Scientist: The target is a DUF2845 domain-containing protein from Xanthomonadales: MKAVWLLAGLLSCLDATAQSARFGSRMISIGDDADRVRDVAGSPEKTEAIDPDNPALSVWTYRRKGRVIDLWIAGGKVVRVDDRKAEASDS

The starting nanobody, numbered sequentially, is: QLQLVESGGGLVQAGGSMRLSCAASGSSSFNIAGWHRQAPGKQRELVAAILFGSTVYDDSVKGRFTISRDNTKNTVYLQMNSLKVEDTAVYYCARVRKTPGRLEPYWGQGTQVTVSS

This is the structural model for those sequences.
Amino acid sequence: MKAVWLLAGLLSCLDATAQSARFGSRMISIGDDADRVRDVAGSPEKTEAIDPDNPALSVWTYRRKGRVIDLWIAGGKVVRVDDRKAEASDS
Amino acid sequence: QLQLVESGGGLVQAGGSMRLSCAASGSSSFNIAGWHRQAPGKQRELVAAILFGSTVYDDSVKGRFTISRDNTKNTVYLQMNSLKVEDTAVYYCARVRKTPGRLEPYWGQGTQVTVSS
Repeated sequence: MKAVWLLAGLLSCLDATAQSARFGSRMISIGDDADRVRDVAGSPEKTEAIDPDNPALSVWTYRRKGRVIDLWIAGGKVVRVDDRKAEASDS
Repeated sequence: QLQLVESGGGLVQAGGSMRLSCAASGSSSFNIAGWHRQAPGKQRELVAAILFGSTVYDDSVKGRFTISRDNTKNTVYLQMNSLKVEDTAVYYCARVRKTPGRLEPYWGQGTQVTVSS
């Protein structure tokens, strides 16, 4: 019943945080285990960690049909989902 | 230019408490801030972080440590209670700026925390 995007909806940038992202017929949501992310979405195209030597805190990036999805992983769980249109600067 | 100033470390007896502070100079907004630690002979590990609206703690510190921030002072704190000898480490503040396709971490120089039995 809640529109979580309303909390992140600002006038200057329309890239909104989401509670979930769709991967085919399935979805990944905040709170999902990293193992489920691999089952549903497969290997990410890019992984970045704040500390590369101990990547307990990382971002997994997926490209899907003109969309870029960033899943923030901490403590083995999804803590944030960013889902936006791909742009030419996305490499 | 961004500089991080850590303070609050030192010597404390086991069971005691200590608060670390990490003040950032400059006007940049950061959605991600955290504390990491490195004990002698070990890799640096995450202790606690603020990620946008969420907090994350390493299992070894849950219930004992609390991360918080004061945006008016651009400062992040780590309150450490019920300290144990194994908490002895150099503690590093980290702040991260996220731009499209890139994480930009900024690290403090570290502050020693020593817990004596």

Colleague: All structures and binding effects here are computed rather than measured.

Scientist: The first trial makes K98→I, G101→E and L103→V in the binder's CDR3. K98 forms a salt bridge with target D70 and rests on W72. G101 and L103 make backbone hydrogen bonds to target K46 and E48, respectively, and L103 also lies against target E48, V59 and W72. What happens?

Colleague: Predicted binding is weaker. No reliable pose emerges, and no single mutation can be blamed. The starting design remains the template, our best so far.

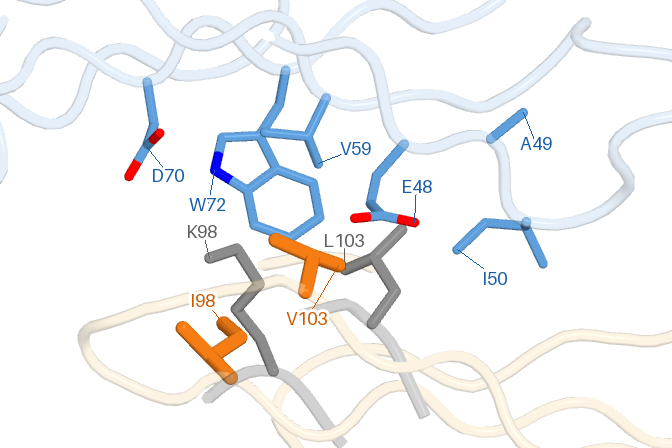
L103→V and K98→I near target E48, D70 and W72, with old side chains gray, new ones orange and target residues blue. The close-ups each come from a single predicted structure, whose polar contacts are dashed; the text follows the consensus of the predictions, so the two can differ.

Scientist: What about L103→K alone, at that contact with target E48, V59 and W72?

Colleague: The predicted effect is strongly negative, and the binder's placement is uncertain. Despite the acid nearby, this largely hydrophobic patch probably disfavors a charge.

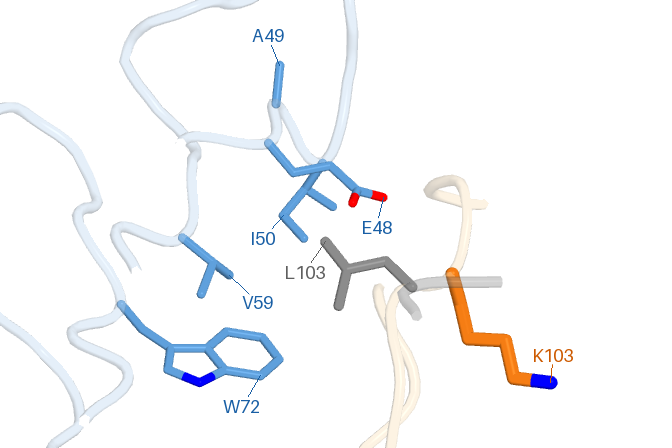
L103→K near target E48, V59 and W72.

Scientist: Next come V96→Y, G101→V and R102→E in CDR3. V96 touches target I50, G101 bonds to target K46, and R102 grazes target E48.

Colleague: Predicted binding is about the same, so the template stays. Those contacts persist, but binder K98 switches its salt bridge from target D70 to E48, and framework R44 loses target D51 and N54. Gains and losses may cancel.

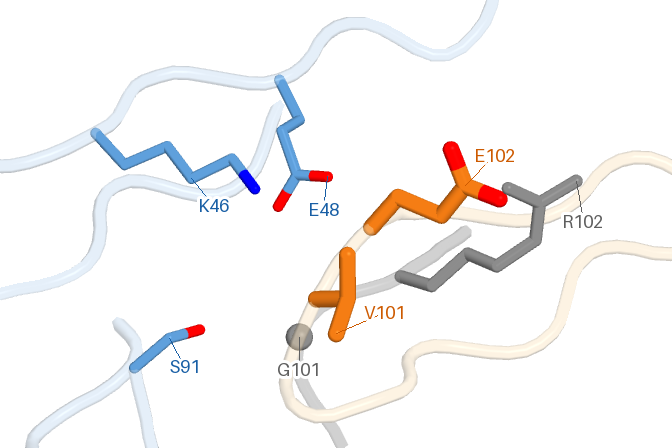
G101→V and R102→E near target K46 and E48.

Scientist: And T55→L in CDR2, where threonine has no consistent target contact?

Colleague: The modelled interface improves, and L55 joins the template. Leucine has no consistent partner either, so the contacts don't explain the gain.

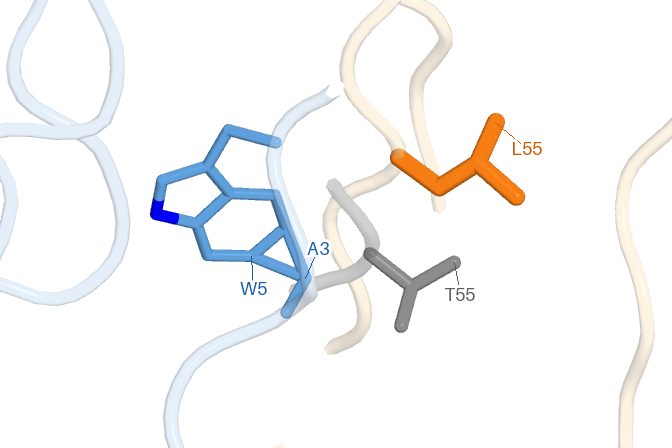
T55→L with target A3 and W5.

Scientist: Its neighbor S54 just brushes target V79. What does S54→V do?

Colleague: The predicted effect is neutral, and serine stays. Valine makes the same marginal contact, apparently burying little extra surface.

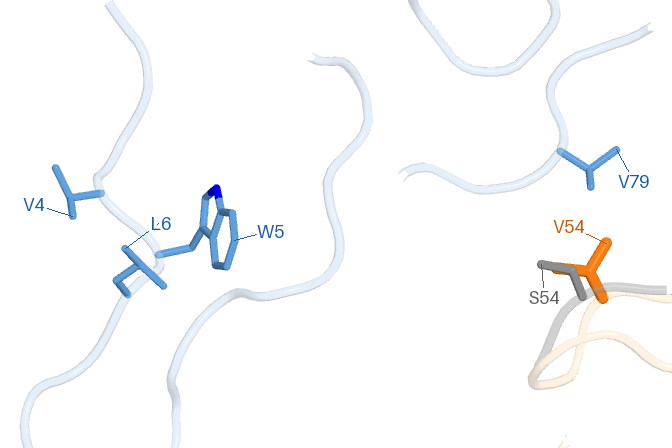
S54→V with target W5 and V79.

Scientist: How about V96→L, at CDR3's contact with target I50?

Colleague: It is computed to be unfavorable. Leucine reaches target W72 as well as I50, so extra contact does not necessarily mean a better fit.

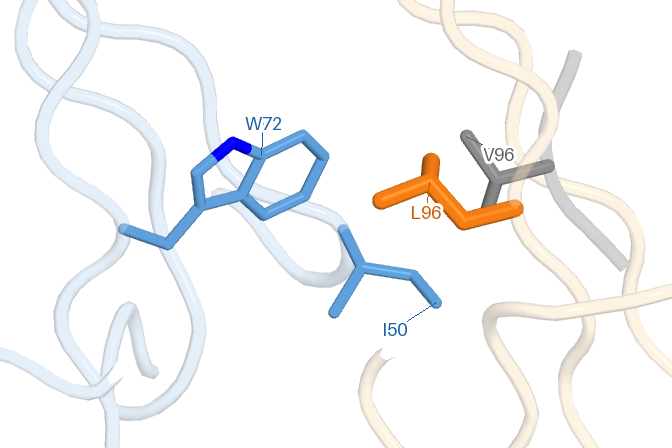
V96→L near target I50 and W72.

Scientist: And G101→V alone, where the backbone bonds to target K46?

Colleague: Predicted binding is stronger, and V101 is carried forward. The bond remains, binder S54 gains a hydrogen bond to target R80, and binder P100 meets target S89. Replacing flexible glycine may steady the loop.

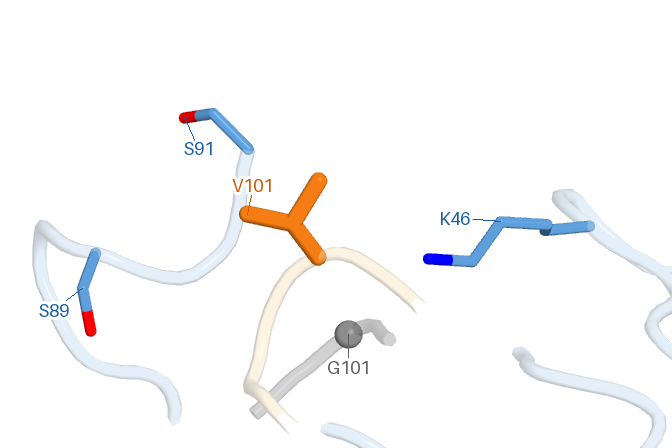
G101→V near target K46 and S89.

Scientist: Now S54→T in CDR2, with P100→N and P105→V in CDR3. S54 bonds to target R80, P100 rests against target S89 and D90, and P105 skims target I50.

Colleague: The predicted effect is positive, and all three enter the template. T54 keeps the bond and adds packing against target R80. N100 hydrogen-bonds to target R84, E87 and S89, while V105 settles onto target I50. Each seems suited to its surroundings, but their contributions cannot be separated.

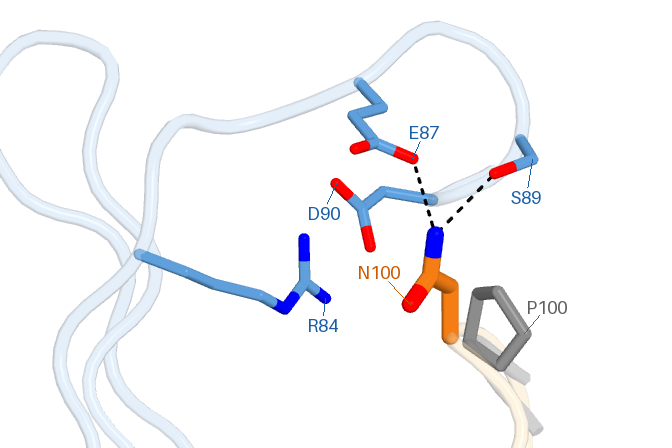
P100→N near target R84, E87, S89 and D90.

Scientist: In CDR2, L51 lies against target L57 and W72 and makes a backbone hydrogen bond to R80. What follows from L51→T?

Colleague: The modelled interface deteriorates sharply. Of those partners, threonine keeps only L57, and binder T54 also loses target R80. A small polar residue probably cannot fill this hydrophobic site.

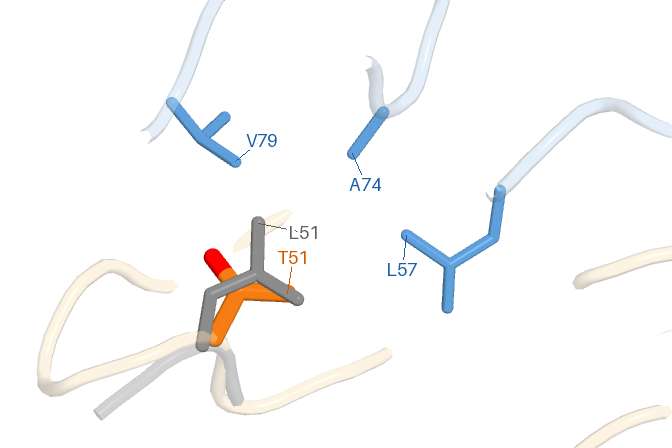
L51→T near target L57, A74 and V79, with the old binder overlaid on the new pose.

Scientist: What about T54→Y, where threonine bonds to and leans on target R80?

Colleague: Predicted binding is much weaker. Tyrosine sits against target A74 and V79 instead, the pose shifts, and the framework's polar contacts rearrange. The ring may be too bulky for the previous arrangement.

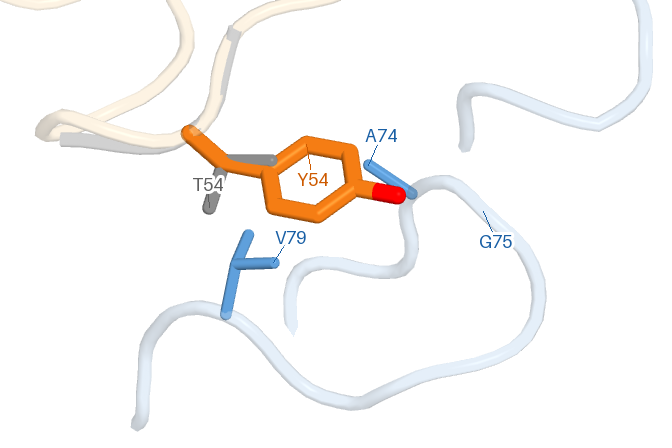
T54→Y near target A74 and V79, with the old binder overlaid on the new pose.

Scientist: G53 in CDR2 scarcely reaches target R80. How does G53→L fare?

Colleague: The modelled interface is about as good, so glycine stays. Leucine touches target D15, with no evident benefit.

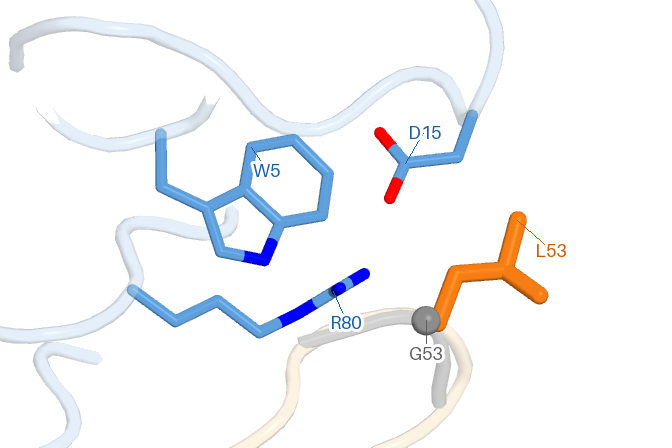
G53→L with target D15 and R80.

Scientist: And L51→K, replacing the leucine against target L57 and W72?

Colleague: That is predicted to impair binding severely, with no dependable pose. As with threonine, lost hydrophobic packing is a likely cause, perhaps compounded by the charge.

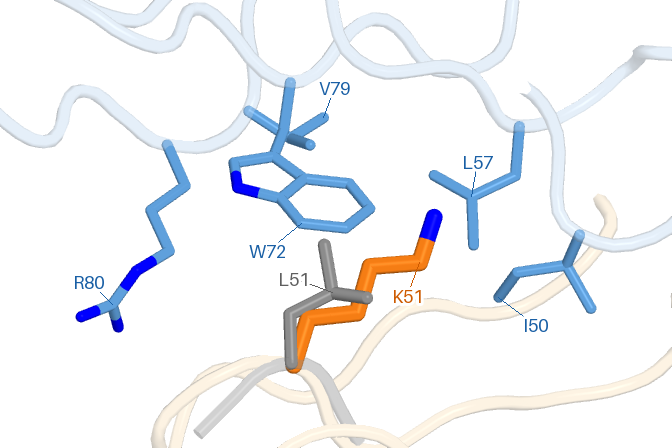
L51→K near target L57 and W72, with the variant overlaid on the earlier design's pose.

Scientist: V105 in CDR3 rests on target I50. What does V105→W do?

Colleague: It is computed to be highly unfavorable. The pose is uncertain, but tryptophan plausibly needs more room than this site offers.

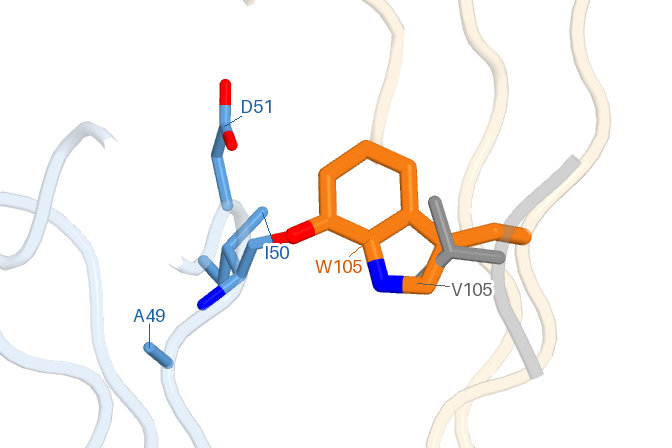
V105→W near target A49, I50 and D51.

Scientist: Binder V96 also touches target I50. What about V96→Y alone?

Colleague: Predicted binding is far weaker. Tyrosine adds target L57, but binder F52 and K98 lose target W72, and K98 again trades target D70 for E48. The ring may displace its neighbors. The earlier combination containing it was neutral, so the cost seems to depend on the surrounding sequence.

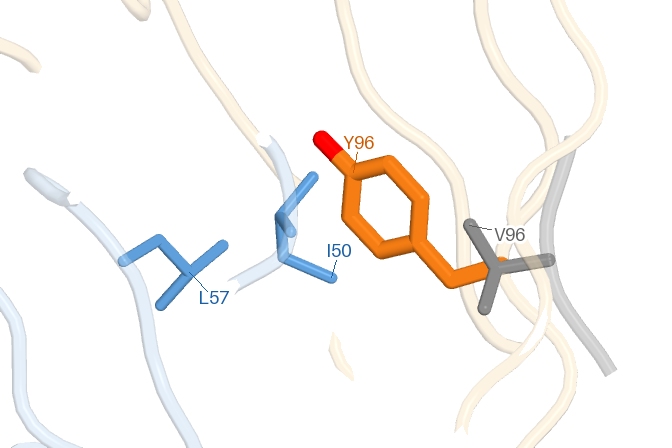
V96→Y near target I50 and L57.

Scientist: And R102→E alone, where CDR3's arginine only grazes target K46 and E48?

Colleague: Predicted binding hardly changes, and arginine stays. Glutamate is equally peripheral, which probably explains why reversing the charge matters little.

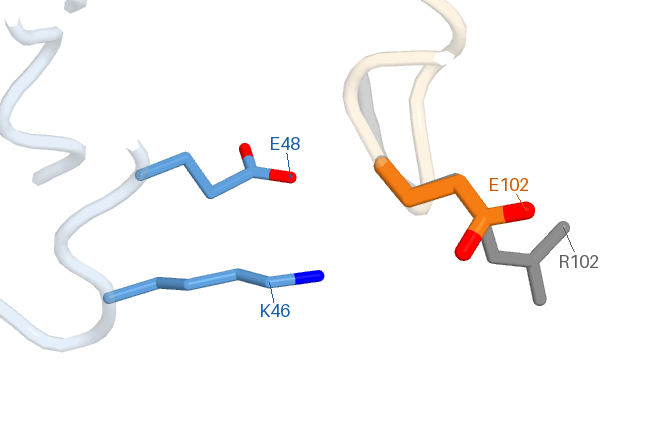
R102→E near target K46 and E48.

Scientist: Take L51→Y, K98→V and N100→E together. L51 contacts target L57, W72 and R80; K98 contacts target V59, D70 and W72; and N100 bonds to target R84, E87 and S89.

Colleague: The modelled interface deteriorates greatly. Y51 gains packing and hydrogen bonds to the backbone of target S58 and I73, but V98 cannot form the salt bridge. E100 loses asparagine's bonds and puts a negative charge near target E87. Any of these mutations could contribute.

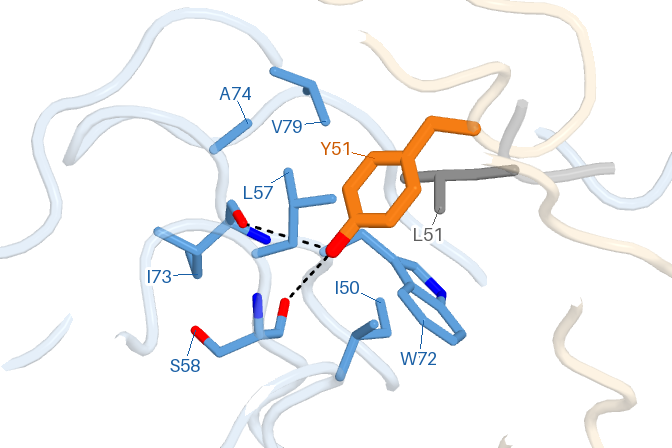
L51→Y near target L57, S58, W72 and I73.

Scientist: What of G53→E, N100→K and V105→L? G53 brushes target R80, N100 has those hydrogen bonds, and V105 sits on target I50.

Colleague: The predicted effect is strongly negative. E53 finds no steady partner, and K100 exchanges the hydrogen bonds for a salt bridge with target E87. L105 keeps target I50, but framework W107 loses it. Lost bonds and crowding are both plausible causes, though neither is isolated.

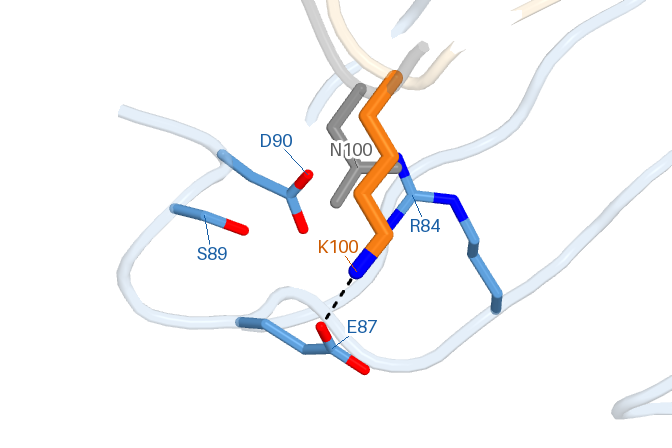
N100→K near target R84, E87 and S89.

Scientist: Which design ranks highest overall?

Colleague: The template carrying S54→T, T55→L, P100→N, G101→V and P105→V, whose predicted binding is far stronger than the starting design's: QLQLVESGGGLVQAGGSMRLSCAASGSSSFNIAGWHRQAPGKQRELVAAILFGTLVYDDSVKGRFTISRDNTKNTVYLQMNSLKVEDTAVYYCARVRKTNVRLEVYWGQGTQVTVSS

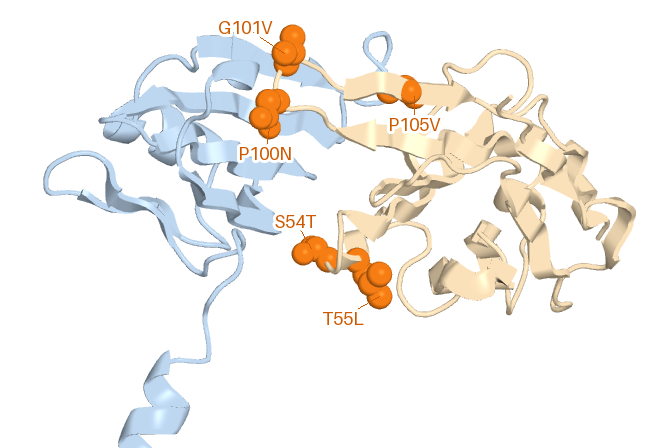
The final complex, with the target pale blue, the binder pale orange and side chains that differ from the start as orange spheres.

Scientist: So what does this target want from a binder?

Colleague: The predictions favor moderately sized hydrophobic side chains against target I50, L57, V59 and W72: leucine at binder positions 51 and 103, and valine at 96 and 105. Binder I32, F52 and W107 add packing there, though they are never varied.

Around that patch, the favored design pairs binder K98 with target D70, binder R44 with target D51, binder T54 with target R80, and binder N100's neutral amide with target R84, E87 and S89. In the binder, V101 and L55 each improve predicted binding, while 53 and 102 tolerate the single mutations tried.

The predictions argue against lysine at 51 or 103, threonine at 51, large rings at 54 or 105, and enlarging 96, even when a bigger side chain reaches more of the target.